Side-chain substitutions in a nanobody against a DUF2141 protein

The starting design was a 119-residue nanobody (VHH) that could not be placed on its target with any confidence. That target was a DUF2141 domain-containing protein from Sphingomonadaceae, possibly a single domain of it.

Target sequence: MIPLALVAITALHAVPQRDLGKAEGACRPSETGPAFMVQVDGLKDRSGLLKLEVYPSTDADFLDDDTHLVEKGLVFRRVEVSPAMTGPVRICVRVPSPGRYAISLLHDRNGDHRFNISIDGIGFASNPKLGWSKPKASNSSAIATSGITPTVIVINYRHGLSMRPDRP

Starting nanobody: QVQLVESGGGLVQPGGSLRLSCAASGFTLSDYNTYWVRQAPGKGPEWLSHMDDDNGDTKYTDSVKGRFTISRDNAKNTLYLQMNSLKPDDTAVYYCVAFRLGNGFKTYWGQGTQVTVSS

Backbone model:
């Protein structure tokens, strides 16, 4: 006979974490990893918010709906910060284990929590050249070690009908 | 069921005009970035025009700027491309594309409509 308390504990363990990104994404003080330390280059300005997201490194899951990923028990992390007003801009994000992850970075310049292609910026790990198709996960990924892995993401902005970095 | 359906293509003489329509169903078009793209036989796709999902701002490639106008009727959930001063080089299949990145990546393409400009 299984007691009611054991059934309740089992049911709670089966419930997916709906917001794994915020609480579990940001690095802790004295973080040892596994994590990425993402340096953000090519910012047009220091307005608004930076939203960094970590996905599985498969085309099926990369840039998928966060609720959908969480319900499937797949990795997803989100860190959202204001850019530093001066100096280097870095974002630290924890990952569950060493391995390959796809990473996106949104510069939400007006802070409305939406991607506005005309004013916002976007970048991906490995800095692929952007077209109008969804970038491939294999071209948008970095490999995390057990420690803190540095990587650089250059932000792209709208220029006419293309997305590319602002020039120096 | 999500669908984009282009219409309004056809045969037109050089210097003529056509208006293409792209009716959306299953989603609200104004929540998406929308584009017109054309593909001539044996050539790669050419992205012609964009309408922003937020403020409705528009952009055009140089080859159509001043001749083509993108617009949207939100009540009809329909995107338009007004094409004026048409040239033989404008002969292509024209597609509408709806795109959103944010809480998931979503891109929809229509089936295309043929535009033929010949004297």
């Amino acid at each position: 006979m299984i007691p009611l308390a054991l059934v309740a504990i089992t049911a709670l363990h089966a419930v997916p974490q709906r917001d794994l990104g915020k609480a579990e994404g940001a690095c802790r003080p004295s973080e040892t990893g596994p994590a990425f330390m993402v340096q953000v280059d090519g910012l047009k300005d220091r307005s608004g918010l930076l939203k960094l997201e970590v996905y599985p490194s498969t085309d099926a899951d990369f840039l998928d709906d966060d609720t959908h990923l969480v319900e499937k028990g797949l990795v997803f992390r989100r860190v959202e910060v204001s850019p530093a007003m001066t100096g280097p801009v870095r974002i630290c994000v924890r990952v569950p284990s060493p391995g390959r992850y796809a990473i996106s970075l949104l510069h939400d310049r007006n802070g409305d929590h939406r991607f506005n292609i005309s004013i916002d910026g976007i970048g991906f790990a490995s800095n692929p050249k952007l077209g109008w198709s969804k970038p491939k996960a294999s071209n948008s990924s970095a490999i995390a070690t057990s420690g803190i892995t540095p990587t650089v993401i250059v932000i792209n902005y709208r220029h006419g009908l293309s997305m590319r970095p602002d020039r120096p | 069921q999500v669908q984009l359906v282009e219409s309004g293509g056809g045969l037109v003489q050089p210097g003529g005009s056509l208006r293409l329509s792209c009716a959306a169903s299953g989603f609200t078009l104004s929540d998406y970035n929308t584009y017109w793209v054309r593909q001539a036989p044996g050539k790669g796709p050419e992205w012609l025009s964009h309408m922003d999902d937020d403020n409705g701002d528009t952009k055009y490639t140089d080859s159509v700027k001043g001749r083509f106008t993108i617009s949207r009727d939100n009540a009809k959930n329909t995107l338009y491309l007004q094409m004026n001063s048409l040239k033989p080089d404008d002969t292509a299949v024209y597609y509408c594309v709806a795109f959103r990145l944010g809480n998931g990546f979503k891109t929809y393409w229509g089936q295309g409509t043929q535009v033929t400009v010949s004297s």

All structures and binding outcomes described here were computed, not measured. Residues are numbered sequentially along each chain, without an antibody numbering scheme. Each step modified the incumbent, the best design up to that point, and was compared with it.

1. L101K/N103A, in CDR3, ranked lower than the starting design and was dropped. It exchanged a hydrophobic side chain for a charged one and removed an amide, but neither design had a reliable pose from which to explain the loss.

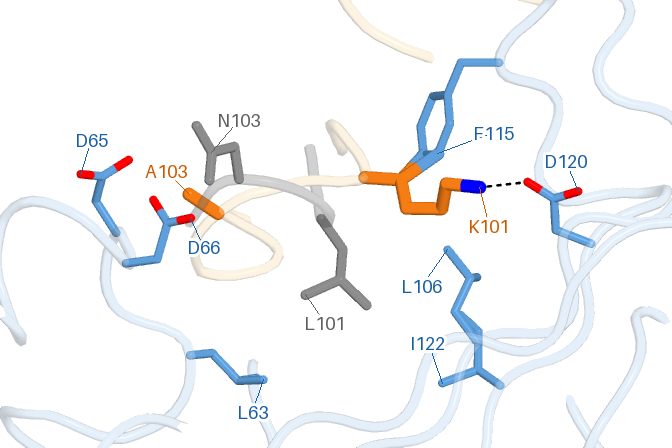
L101K/N103A near target Leu63, Asp65 and Phe115, with old side chains in gray, new ones in orange and target residues in blue. These views use one predicted model apiece and draw its polar contacts as dashes; a bond that most other predictions lack is treated as absent in the text.

2. G104R, also in CDR3, left predicted affinity about the same. The nanobody's placement remained uncertain with the arginine present, and the starting design stayed the incumbent.

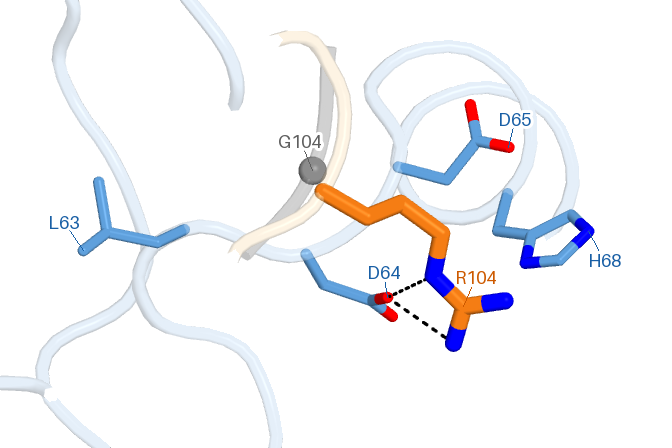
G104R with target Leu63, Asp64, Asp65 and His68.

3. Y35F, in CDR1, produced a large predicted gain and became the incumbent. The nanobody now adopted a well-defined pose, with its Phe35 against target Trp132. Since the substitution removed only a hydroxyl, that polar group was probably costly to bury beside the indole ring.

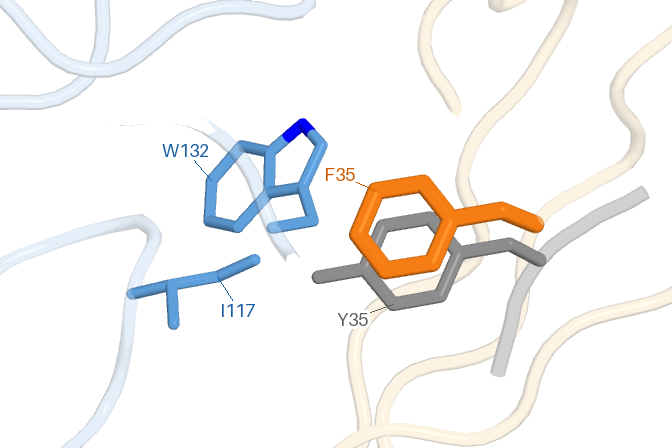
Y35F with target Ile117 and Trp132.

4. T107V made little difference to the ranking and was not kept. In CDR3, Thr107 had only grazed target Trp132, and the similarly sized valine made no consistent contact, so the hydroxyl appeared to contribute little in this design.

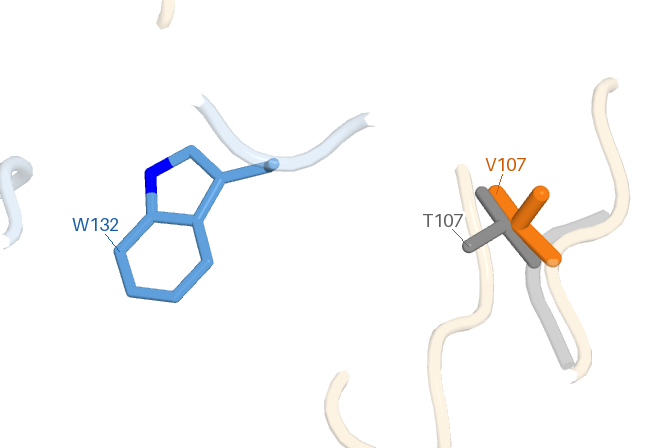
T107V beside target Trp132.

5. With F35L/D52W, the modelled interaction became much weaker. The incumbent's Phe35 had rested on target Trp132, and its Asp52, in CDR2, had hydrogen-bonded to target Ser118, whereas the variant could no longer be placed reliably. The lost ring, the added bulk or both could have been responsible.

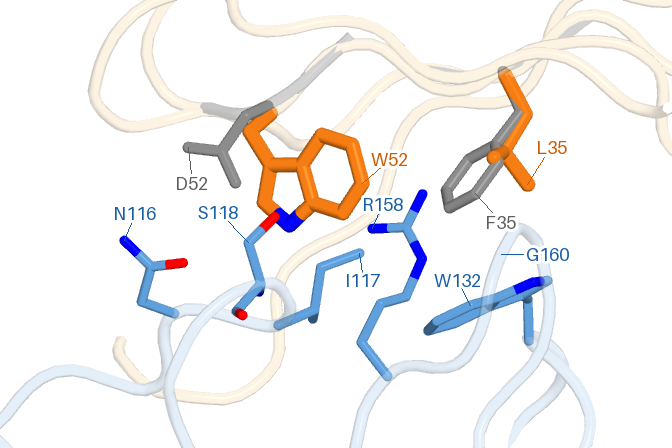
F35L/D52W laid onto the earlier design's pose, with target Asn116, Ser118 and Trp132.

6. D54A had no appreciable effect on predicted affinity, and the incumbent stood. In CDR2, Asp54 had formed a salt bridge with target Arg114 and a hydrogen bond to target Asn116, while alanine merely brushed the latter. These polar contacts may have repaid little more than the cost of displacing water.

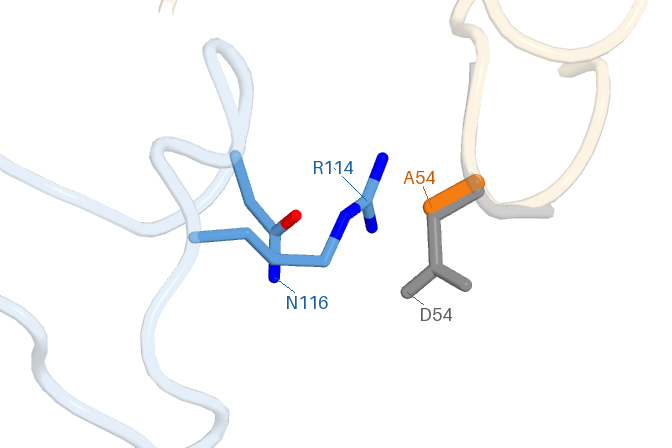
D54A with target Arg114 and Asn116.

7. D52L was expected to reduce affinity sharply. Leucine lay against target Asn116, Ile117 and Ser118 but could not reproduce the hydrogen bond to the serine. Elsewhere, binder Leu101 reached target Leu63, binder Lys59 approached the like-charged target Arg158, and binder Asn103 lost its bond to target Asp65. Together with step 5, this suggested that position 52 suited a small polar side chain.

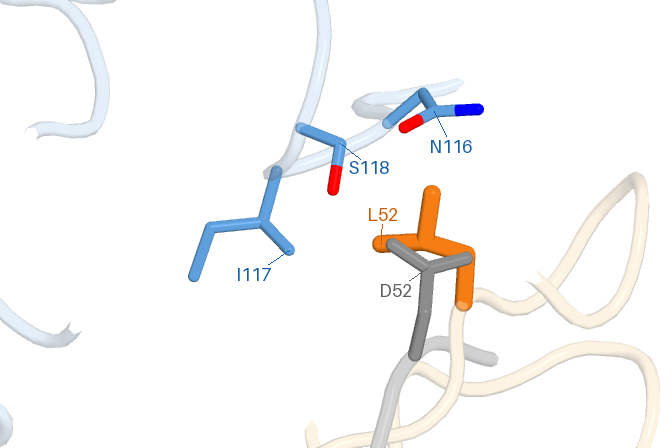
D52L with target Asn116, Ile117 and Ser118.

8. N33Y/K59S ranked far below the incumbent. Asn33 in CDR1 had contacted target Ile117, and Lys59 in CDR2 had lain along target Arg158, but the variant had no dependable pose. Crowding by tyrosine and loss of the long lysine chain were both plausible causes and were not separated.

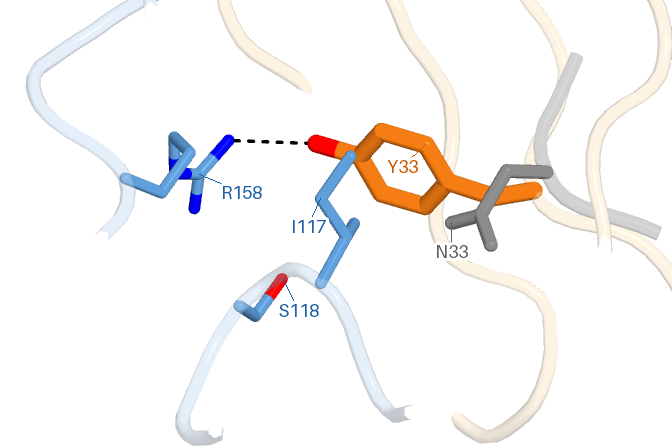
N33Y with target Ile117, Ser118 and Arg158.

9. F105W, in CDR3, was predicted to bind more tightly and was carried forward with Y35F. Tryptophan preserved phenylalanine's main-chain hydrogen bond with target Leu63 and its packing against target Leu63, Ser133 and Lys134. It also reached target Trp132 and Pro135 and hydrogen-bonded to the Trp132 backbone, as binder Thr107 now did too. The larger ring and its NH donor probably accounted for the gain.

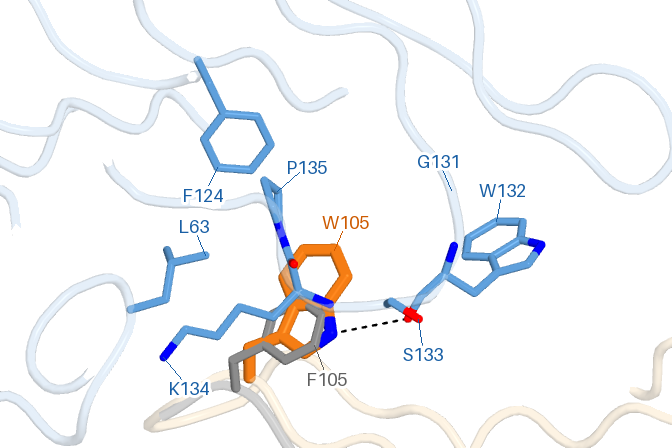
F105W with target Leu63 and the Gly131 to Pro135 loop.

10. N103G/W105K brought a large predicted loss. Binder Asn103 had hydrogen-bonded to target Asp65 and the backbone of target Asp66, while glycine made no lasting contact. Lysine still touched target Leu63 and found a hydrogen bond to target Tyr55, but gave up tryptophan's backbone bonds and its packing from target Trp132 to Pro135. Binder Phe99 also exchanged contact with target Phe115 for target Ser133.

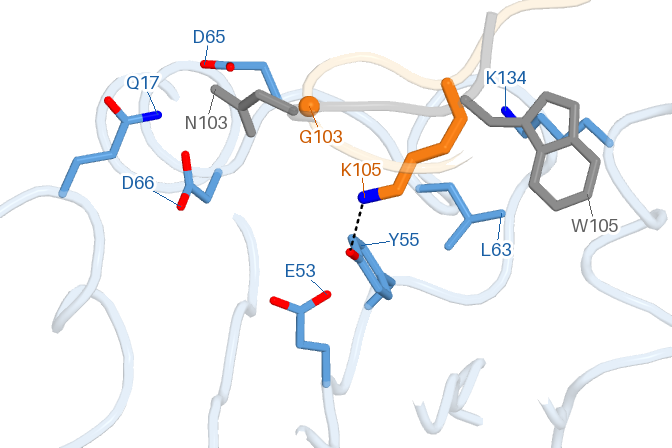
N103G/W105K with target Tyr55, Leu63, Asp65, Asp66 and Lys134.

11. N103G alone ranked level with the incumbent and was not adopted. Glycine scarcely reached target Asp65, so the asparagine's hydrogen bonds appeared dispensable. This pointed to W105K as the main cause of the preceding loss.

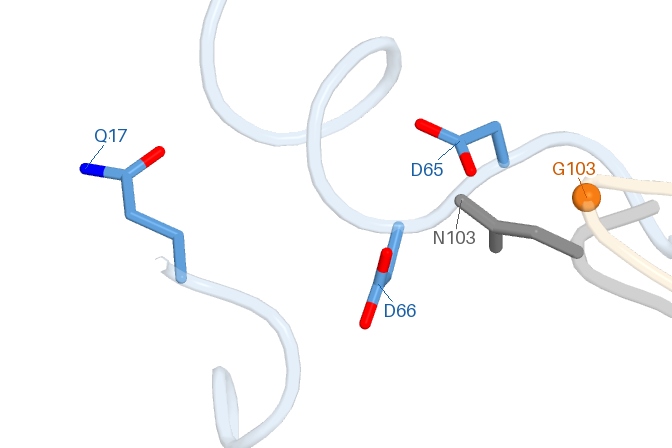
N103G with target Gln17, Asp65 and Asp66.

12. L101F greatly weakened the modelled interaction. Leucine had contacted target Phe115, and phenylalanine extended this to target Ile117, Ile122 and Met163. However, binder Phe99 left target Phe115, and binder Trp105 lost both its packing and its hydrogen bond with target Trp132. The larger ring seemed to gain its contacts by displacing more valuable ones in CDR3.

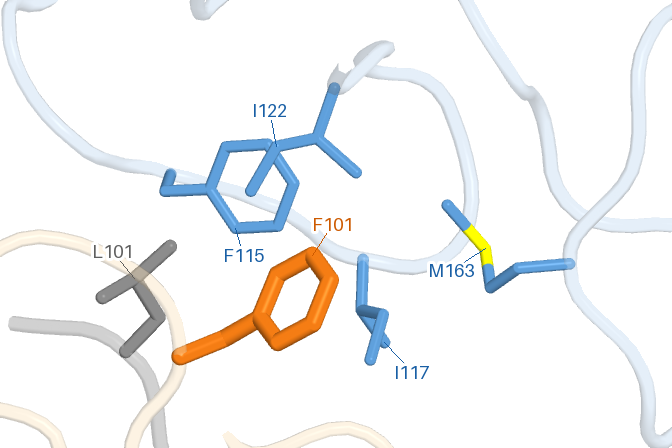
L101F with target Phe115, Ile117, Ile122 and Met163.

13. The W105Y/T107K variant was predicted to bind much more weakly. Tyrosine held on to target Leu63 and Lys134, bonding to the latter's backbone, but no longer covered target Trp132, Ser133 or Pro135. Binder Lys107 retained a bond to the target Trp132 backbone, while binder Phe99 lost contact with that residue. New hydrogen bonds from CDR2 apparently could not offset the reduced packing, although neither substitution could be blamed individually.

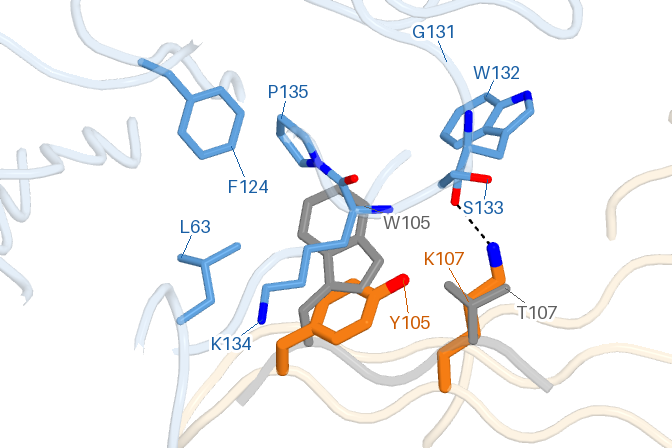
W105Y/T107K with target Leu63, Trp132, Ser133, Lys134 and Pro135.

14. L101I was expected to reduce affinity. Both isomers sat against target Phe115, so the contacts did not explain the difference. Isoleucine's branching closer to the backbone may have suited the loop less well.

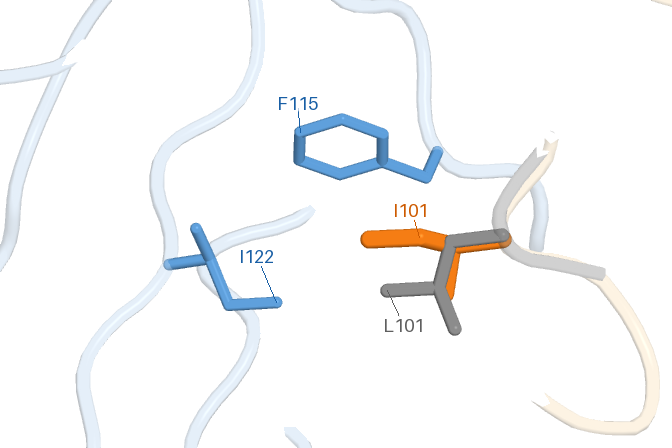
L101I with target Phe115 and Ile122.

15. A large predicted loss followed T107Y. Tyrosine packed against target Trp132 in place of threonine's hydrogen bond to its backbone, and binder Trp105 lost its hold on target Trp132 and Ser133. As in step 12, an added ring appeared to dislodge the binder's tryptophan.

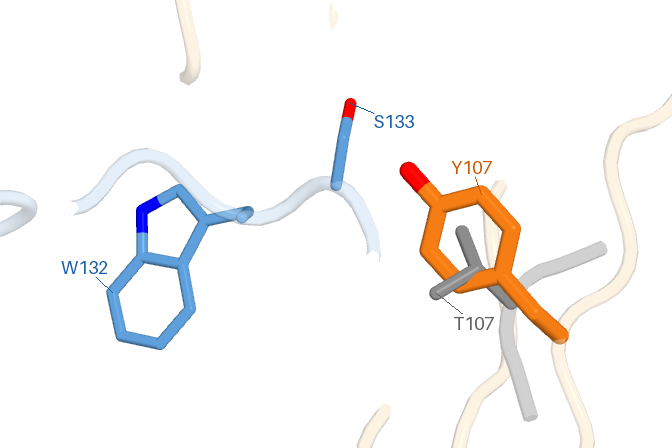
T107Y with target Trp132 and Ser133.

16. D54E/G104R was expected to enhance affinity and became the incumbent. Binder Glu54 kept the salt bridge to target Arg114 and the hydrogen bond to target Asn116, adding packing on the latter, though it lay near the like-charged target Asp112. Where glycine had only skimmed the surface, binder Arg104 packed against target Asp64 and Asp65 and formed salt bridges with them. This charge pairing was a plausible source of the gain, but neither substitution was tested alone on this background. G104R may have been neutral in step 2 because that design lacked a settled pose.

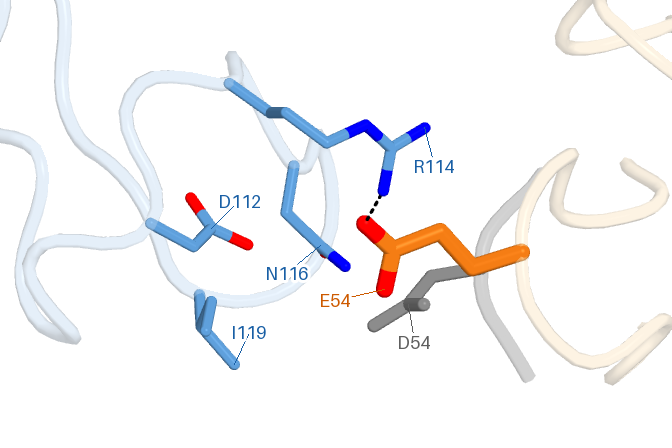
D54E with target Asp112, Arg114 and Asn116.

17. T34M, in CDR1, left the modelled interaction essentially as strong as before and was not retained. Neither side chain engaged the target consistently, and new packing between binder Thr107 and target Trp132 brought no evident benefit.

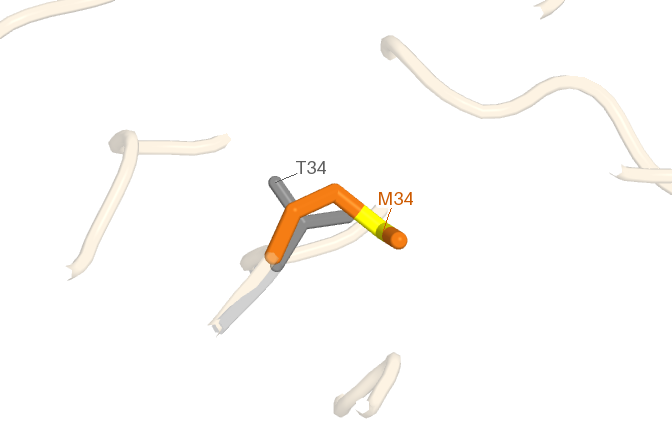
T34M, with no target residue close enough to be drawn.

The best design overall was Y35F/D54E/G104R/F105W, which ranked far higher than the start and had a confidently predicted interface.

Final nanobody: QVQLVESGGGLVQPGGSLRLSCAASGFTLSDYNTFWVRQAPGKGPEWLSHMDDENGDTKYTDSVKGRFTISRDNAKNTLYLQMNSLKPDDTAVYYCVAFRLGNRWKTYWGQGTQVTVSS

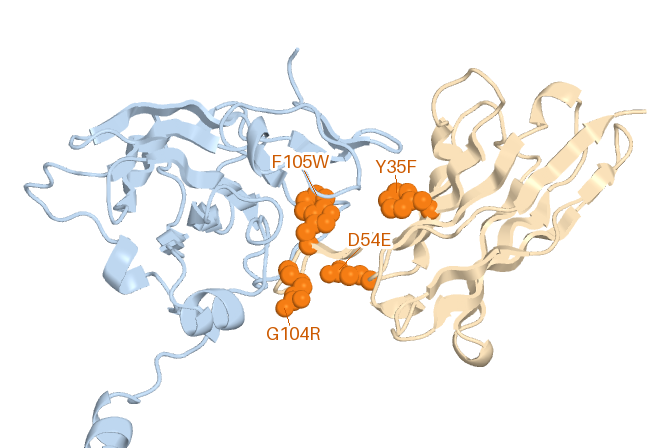
The final complex, with the target in pale blue, the binder in pale orange and side chains that differ from the start as orange spheres.

The predictions chiefly favored aromatic packing around target Trp132, supplied by binder Phe35, Phe99, Trp105 and the framework residue Trp47. Binder position 35 did better with phenylalanine than with tyrosine. Position 105 did best with tryptophan, which spanned target Leu63 and the Trp132 to Pro135 loop. Binder Thr107 and Trp109 added hydrogen bonds to that loop, while leucine was the best residue tried at binder position 101, against target Phe115.

Around this core, the predictions favored a small polar residue, aspartate, at binder position 52, facing target Ser118. As a pair, they also favored binder Arg104 opposite target Asp64 and Asp65 and binder Glu54 opposite target Arg114. Binder Asn33, His50 and Lys59 covered the target's Ile117 and Arg158 patch. The changes to avoid were hydrophobic bulk at binder position 52, replacement of Leu101 or Trp105, a large ring at 107 and the N33Y/K59S pair. Additional contacts were a poor guide in themselves: the original polar contacts of binder Asp54 and Asn103 could be removed at little predicted cost, whereas every variant that parted binder position 105 from target Trp132 ranked far lower.